# Reshaping a nanobody against PurS

The target was PurS, a subunit of phosphoribosylformylglycinamidine synthase, from the Terrabacteria group.

Target sequence: MEETFSVRVDVMLRQEINDPQGLAIANGLRELGYHEVSKVRAGKRIDLQLRAENAEDAITKADSMASSLLANLVIEDYSITLI

Starting nanobody, numbered sequentially along the chain: QVQLVESGGGPVEAGGSLRLSCAASGRTDSLYVMAWFRQAPGKEREFLSVLFWSTGYTSIADSVKGRFTMSRDPAKITVYLQMNGLKPEDTAVYYCAAQQGDKVPGLKRARGYDDWGQGTQVTVSS

In silico complex, binder last:
Amino acid sequence: MEETFSVRVDVMLRQEINDPQGLAIANGLRELGYHEVSKVRAGKRIDLQLRAENAEDAITKADSMASSLLANLVIEDYSITLI
Amino acid sequence: QVQLVESGGGPVEAGGSLRLSCAASGRTDSLYVMAWFRQAPGKEREFLSVLFWSTGYTSIADSVKGRFTMSRDPAKITVYLQMNGLKPEDTAVYYCAAQQGDKVPGLKRARGYDDWGQGTQVTVSS
Repeated sequence: MEETFSVRVDVMLRQEINDPQGLAIANGLRELGYHEVSKVRAGKRIDLQLRAENAEDAITKADSMASSLLANLVIEDYSITLI
Repeated sequence: QVQLVESGGGPVEAGGSLRLSCAASGRTDSLYVMAWFRQAPGKEREFLSVLFWSTGYTSIADSVKGRFTMSRDPAKITVYLQMNGLKPEDTAVYYCAAQQGDKVPGLKRARGYDDWGQGTQVTVSS
């Protein structure tokens, strides 16, 4: 019997990859007076629902979706959480 | 930290079978997943299978489905990889990997696992 599961996929650039969005945010914060900011990294949170037979099946399916579409594995890492 | 020790590798003739073991020790109370990978000379590590520790649920890579199966012995905190119908292209170093916690940072990616064994060599002769 299949059930509906809610899954969160967090996608971030790998630490060694330059993050132009993070740099822009850090610069903006410093211009606003937050000079204590040294590093900002930005990413995506993707929340999705899917049918699966159990929690492990849901995670396995979401993992396949992340590796196939949701993350660019050349430059990004992702993590999966049931919610 | 989880310490992982693989065993059971060695030479085997084509068409033969081999069972690998990976015993986990140390802090195993938050063990989440265990996985098998292999690395042939000149190639990247290849995902083979993953087991969710709490339930024993497994997922097997399509490339070896039907020939390889993963299982566990909870009492020994050990996972196994049963390899049947072995071919020369299965020749590789086989690695056991583990991840603790409750987040999955890529089940099929080597980067997703924090703890690794030293590997065990499997050599399949024709």

All structures and effects described here were computed, by comparing predicted interfaces, and none was measured.

## CDR1 and the CDR3 contacts with helix and strand

The first variant, V33L, changed a binder residue in CDR1 that had no steady contact with PurS. The modelled interaction got stronger, and this design became the parent, the best so far and the base for further replacements. L33 stayed clear of the target too, but the binder's L107 now packed against target T60, while its R109 left target L73. The larger side chain may have acted indirectly, by shifting neighbouring loops.

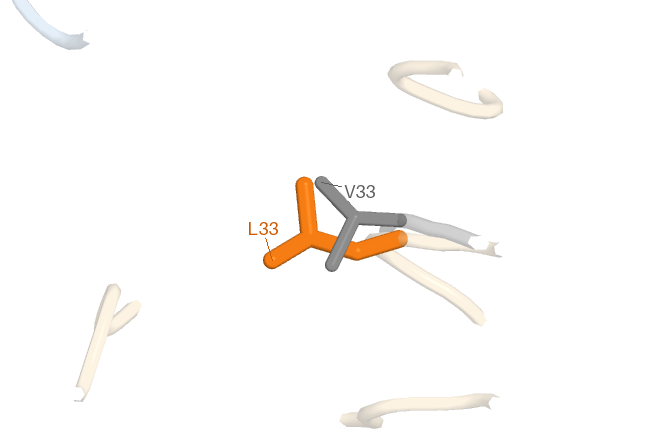
V33L, with no target residue near enough to draw; in the close-ups, old side chains are gray, new ones orange and target residues blue. These views use one predicted model apiece and draw its polar contacts as dashes; a bond that most other predictions lack is treated as absent in the text.

L107R replaced a CDR3 leucine that lay against T60 and D63 of the target helix and made a backbone hydrogen bond to D63. The result was a large predicted loss. Arginine kept the D63 contacts but lost T60, and formed no salt bridge with the aspartate. Despite the nearby negative charge, this spot probably suits a compact, nonpolar side chain.

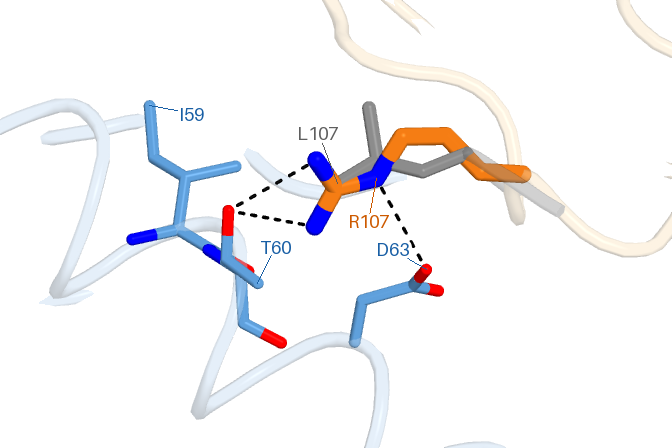
L107R beside target I59, T60 and D63.

Further along CDR3, R109L removed an arginine that formed a salt bridge with D77 and rested on Y78, both in a target strand. The modelled interaction weakened. Leucine touched Y78 and L73, and the binder's R111 gained a hydrogen bond to the backbone of target E76. In this parent, those additions apparently did not make up for the lost charge pair.

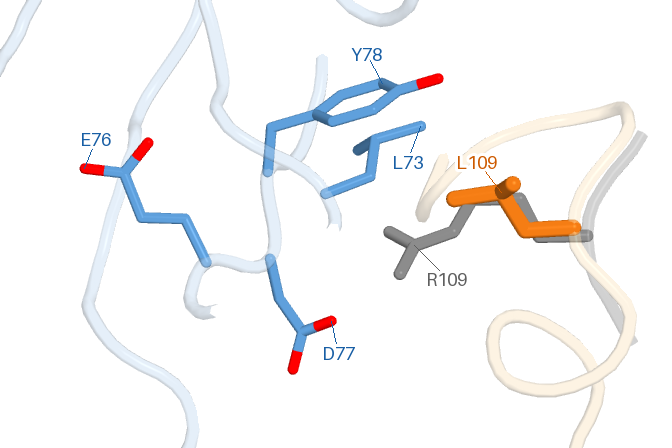
R109L with target L73, E76, D77 and Y78.

T55K+V104M altered two loops at once. In CDR2, T55 packed against target E56 and hydrogen-bonded to it; in CDR3, V104 touched target I59 and paired backbone to backbone with I80. Together they brought a large predicted loss. Methionine preserved the valine's contacts, whereas lysine only grazed E56. Losing the threonine's hydrogen bond or crowding position 104 could have hurt, but the two cannot be separated here.

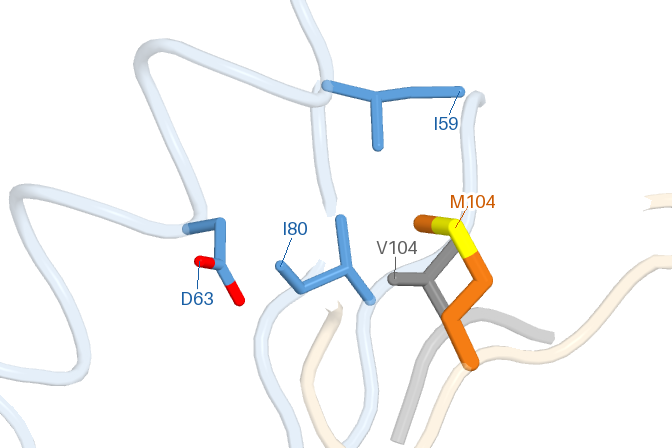
V104M near target I59, D63 and I80.

L107H returned to the leucine lying on target T60 and D63. The modelled interaction became much weaker. Histidine kept those contacts, reached I59 and added a hydrogen bond to D63, while the binder's K103 gained a salt bridge with target D10. The contacts do not explain the loss, though it fits a preference for an aliphatic residue here. The parent kept its leucine.

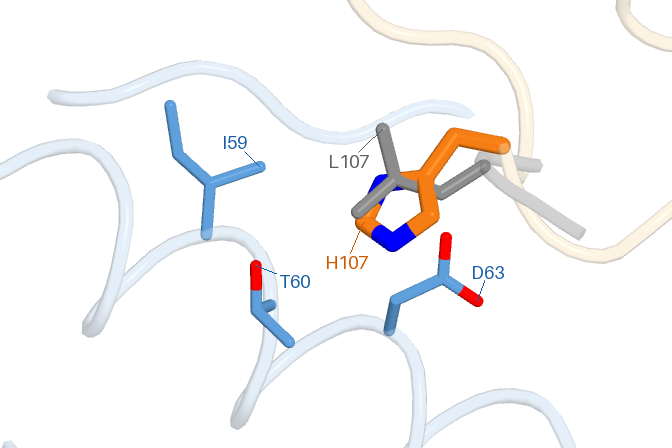
L107H against target I59, T60 and D63.

K103I changed a CDR3 lysine that only brushed the target strand at S79, I80 and T81. A predicted loss followed. Isoleucine made the same faint contacts, so they offer no explanation. PurS is acidic overall, and the lysine's charge may have helped from a distance.

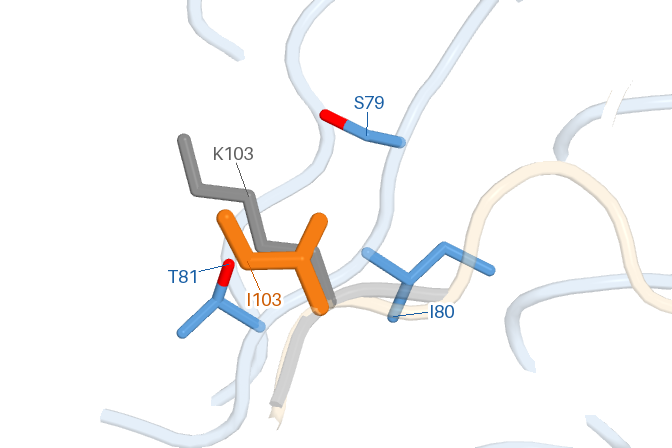
K103I alongside target S79, I80 and T81.

## CDR2 on the helix, CDR3 along the strand

F52W+Y57K replaced two CDR2 aromatics: F52 sat on target E56 and I59, and Y57 covered N54, E56 and D57. The modelled interaction got weaker. Tryptophan touched the same residues as phenylalanine. Lysine formed a salt bridge with E56 but gave up D57, and the binder's T55 stopped packing on E56. The bulkier ring or the missing tyrosine may have disturbed the fit around that glutamate.

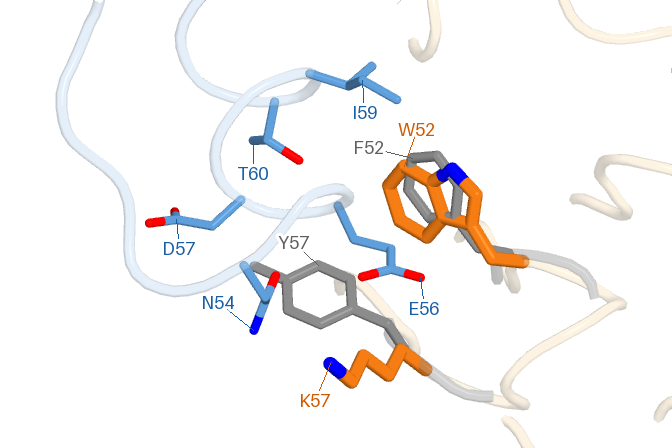
F52W+Y57K with target N54, E56, D57, I59 and T60.

V104W+R109L combined a change to the valine on target I59 and I80 with removal of the arginine on D77 and Y78. The predicted loss was large. Tryptophan retained the valine's contacts and added packing on I80, while leucine again met L73 and Y78. Since R109L alone had cost less, the tryptophan probably added to the damage, perhaps by being too bulky between helix and strand.

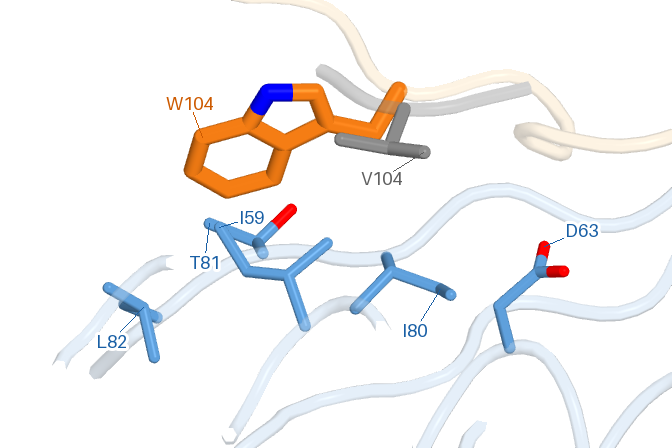
V104W among target I59, D63, I80, T81 and L82.

P105Y+G106P changed two loosely engaged CDR3 residues, the proline skimming target Y78 and S79 and the glycine skimming D63 and Y78. This gave a predicted gain, and the variant became the parent. Y105 packed on S79 and P106 on Y78. Nearby, the binder's K103 settled onto S79 and R111 hydrogen-bonded to the backbone of target L73. R109 traded D77 and Y78 for L73, so its salt bridge was dispensable in this arrangement, and L107 left T60. Swapping flexible glycine for proline may have steadied the loop while tyrosine supplied surface, though neither can take the credit alone.

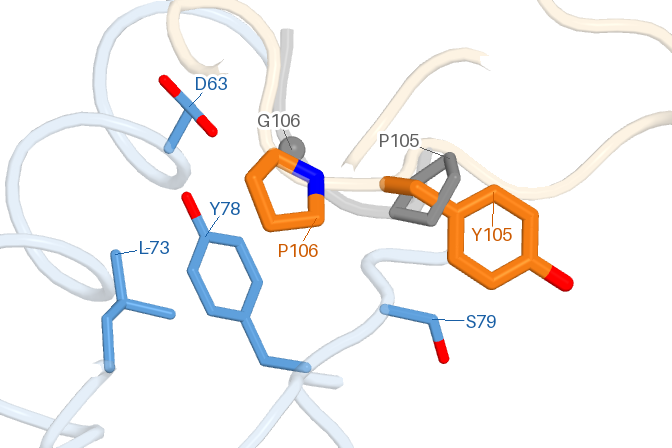
P105Y+G106P with target D63, L73, Y78 and S79.

## CDR2 and the acidic start of the helix

T55K+Y57R put positive charges in place of the threonine bonded to target E56 and the tyrosine spanning N54, E56 and D57. The modelled interaction was essentially unchanged, and the parent stayed. K55 had no steady contact, while R57 packed on N54 and E56 and formed a salt bridge with the latter. That bridge may have offset the lost contacts. Evidently the T55 hydrogen bond was not always required.

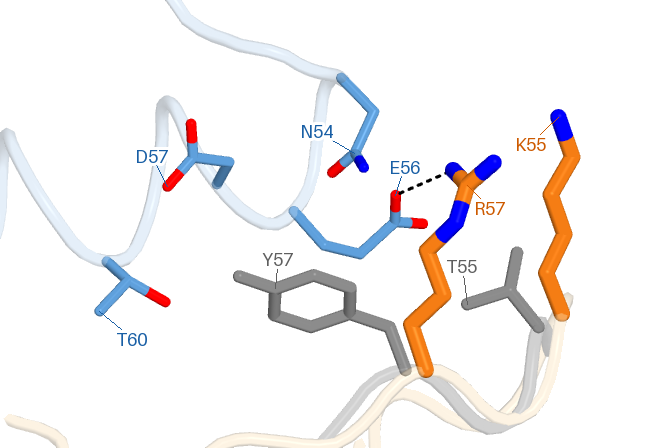
T55K+Y57R near target N54, E56, D57 and T60.

S54K changed a CDR2 serine with no steady hold on the target. The prediction hardly moved, so the replacement was not kept. Lysine found no partner either, suggesting that added charge does little at this position.

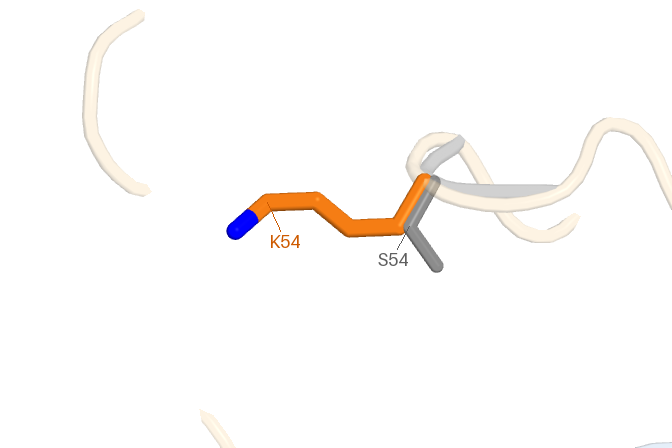
S54K, with no target residue close enough to be shown.

## The middle of CDR3 and its neighbours

P106I replaced the proline resting on target Y78. The modelled interaction weakened sharply. Isoleucine lay on S79 instead, and the loop slipped along the strand: the binder's Y105 took over the I59 contact and I80 backbone pairing from V104. Proline's constrained backbone probably helped hold the loop in register.

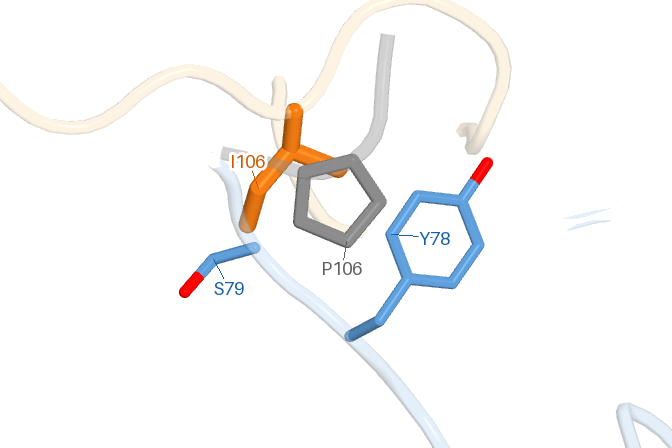
P106I with target Y78 and S79, the old binder overlaid on the new pose.

P106F put an aromatic ring in place of that same proline on Y78. This was a predicted loss. Phenylalanine spread across target L73, D77 and Y78, and the binder's L107 regained T60. The broader contact did not pay off, which suggests that loop shape mattered more here than side-chain surface.

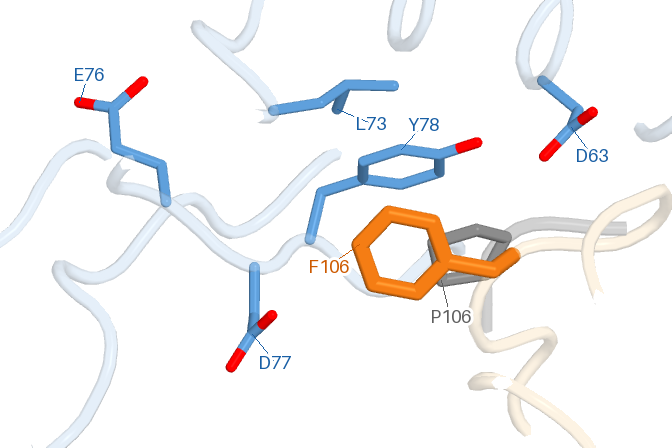
P106F beside target D63, L73, E76, D77 and Y78.

L31I+L107I exchanged two leucines for their isomer. L31, in CDR1, had no steady target contact, and L107 packed on target D63 and bonded to it through the backbone. The modelled interaction got stronger, making this the new parent. Both isoleucines kept their predecessors' contact patterns, while the binder's K108 gained a hydrogen bond to target S64. Branching close to the backbone at 107 may have positioned its neighbour better, although I31 could also have contributed.

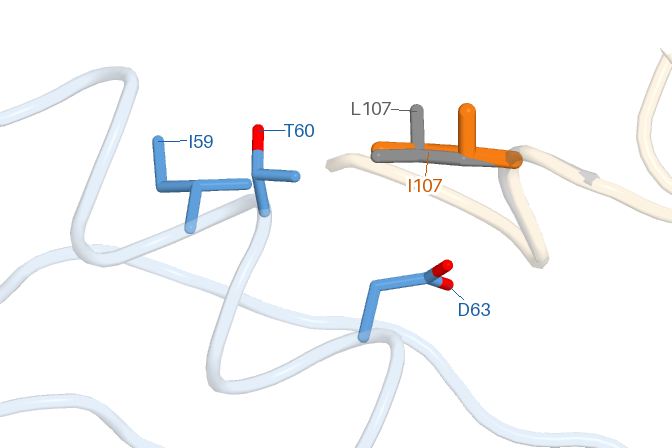
L107I against target I59, T60 and D63.

## The flanks of the interface

Y57S+R111G trimmed two large side chains. Y57 covered target N54, E56 and D57. R111 packed on L73, hydrogen-bonded to the backbones of L73 and E76, and formed a salt bridge with D77, though it sat near the like charge of target R14. The variant showed a predicted loss. Serine reached only E56, and glycine made no steady contact. Any relief from repulsion was probably outweighed by the contacts surrendered at the two sites.

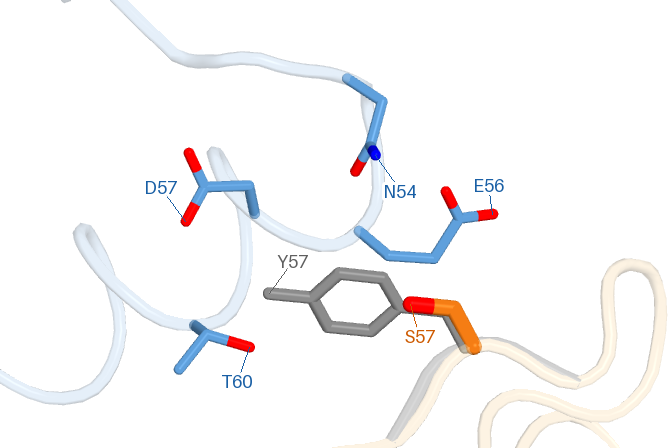
Y57S with target N54, E56, D57 and T60.

## CDR3 over Y78 and S79

Y105M+P106A replaced the tyrosine on target S79 and the proline on Y78. The modelled interaction became weaker. Both new residues kept those contacts, but the binder's R111 lost its hydrogen bond to the L73 backbone while gaining packing on D77. Two more flexible residues may have held the loop less precisely.

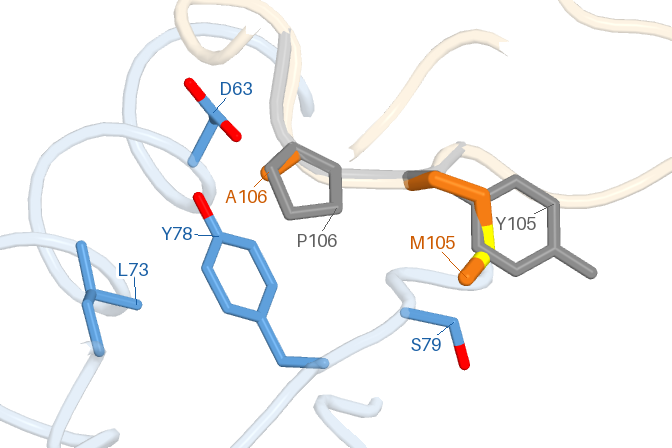
Y105M+P106A near target D63, L73, Y78 and S79.

Y105I changed only the tyrosine lying on S79. The predicted loss was large. Isoleucine made just glancing contact with Y78 and S79, and R111 again lost its bond to the L73 backbone. A short, branched side chain seemed unable to cover the strand as the flat ring had.

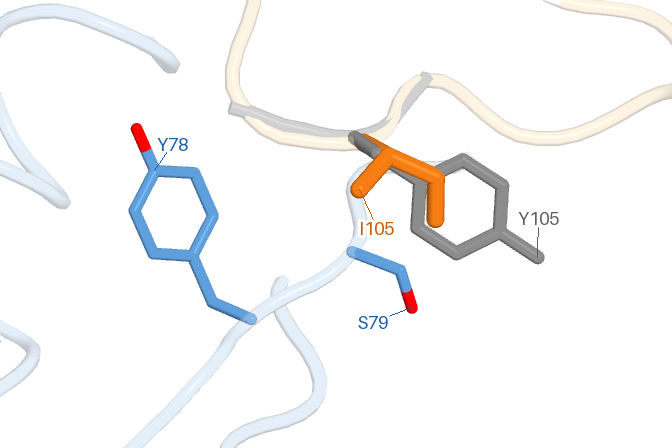
Y105I beside target Y78 and S79.

P106Y+R109K replaced the proline on target Y78 and the arginine on L73. The modelled interaction got much weaker. Tyrosine packed on L73, D77 and Y78 and hydrogen-bonded to D77 and the E76 backbone. However, K109 had no steady contact, and the binder's K103 left S79. Giving up the proline and losing the arginine's packing may both have counted.

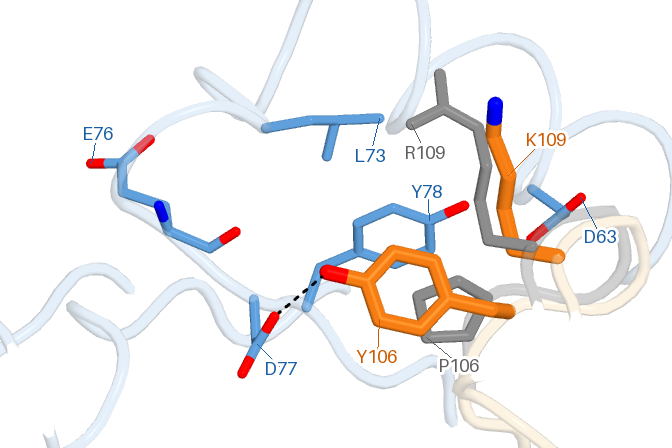
P106Y+R109K with target D63, L73, E76, D77 and Y78.

## The whole interface

The best design carried L31I+V33L+P105Y+G106P+L107I. Its modelled interaction was much stronger than that of the starting nanobody, and its interface was predicted with confidence.

Final sequence: QVQLVESGGGPVEAGGSLRLSCAASGRTDSIYLMAWFRQAPGKEREFLSVLFWSTGYTSIADSVKGRFTMSRDPAKITVYLQMNGLKPEDTAVYYCAAQQGDKVYPIKRARGYDDWGQGTQVTVSS

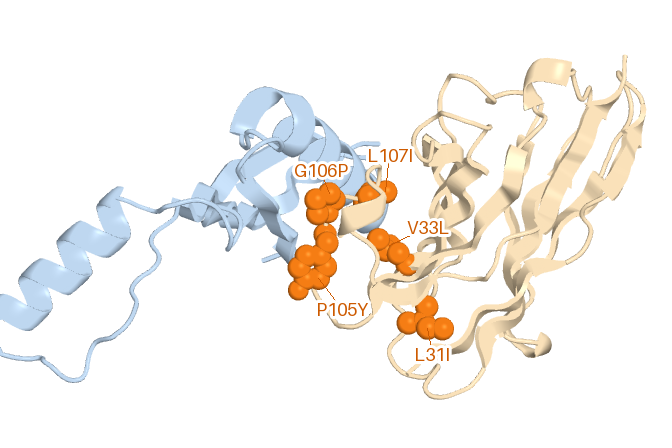
The final complex, with PurS pale blue, the nanobody pale orange and side chains that differ from the start as orange spheres.

## What PurS wants from a binder

The predictions favor a CDR3 that fits closely between the target's helix and strand. Binder position 104 packs on I59 and pairs its backbone with I80, and valine served better than any variant carrying a larger residue there. An aromatic at 105 over S79 and a proline at 106 over Y78 were the preferred combination. Position 107 suits leucine or isoleucine against D63, with K108 reaching S64. Arginines at 109 and 111 hold the region around L73, with R111 also binding E76's backbone and D77, and lysine is worth keeping at 103.

In CDR2, the predictions support F52, T55 and Y57 around the target's E56, although lysine at 55 with arginine at 57 did about as well. CDR1 residues 31 and 33 made no steady contact, yet modest aliphatic changes there appeared in improved designs.

The changes to avoid are arginine or histidine at 107, isoleucine at 105, loss of the proline at 106, and trimming 57 and 111 together. Extra contacts often came with a weaker modelled interaction, so a replacement that adds them still has to suit the shape of the loop.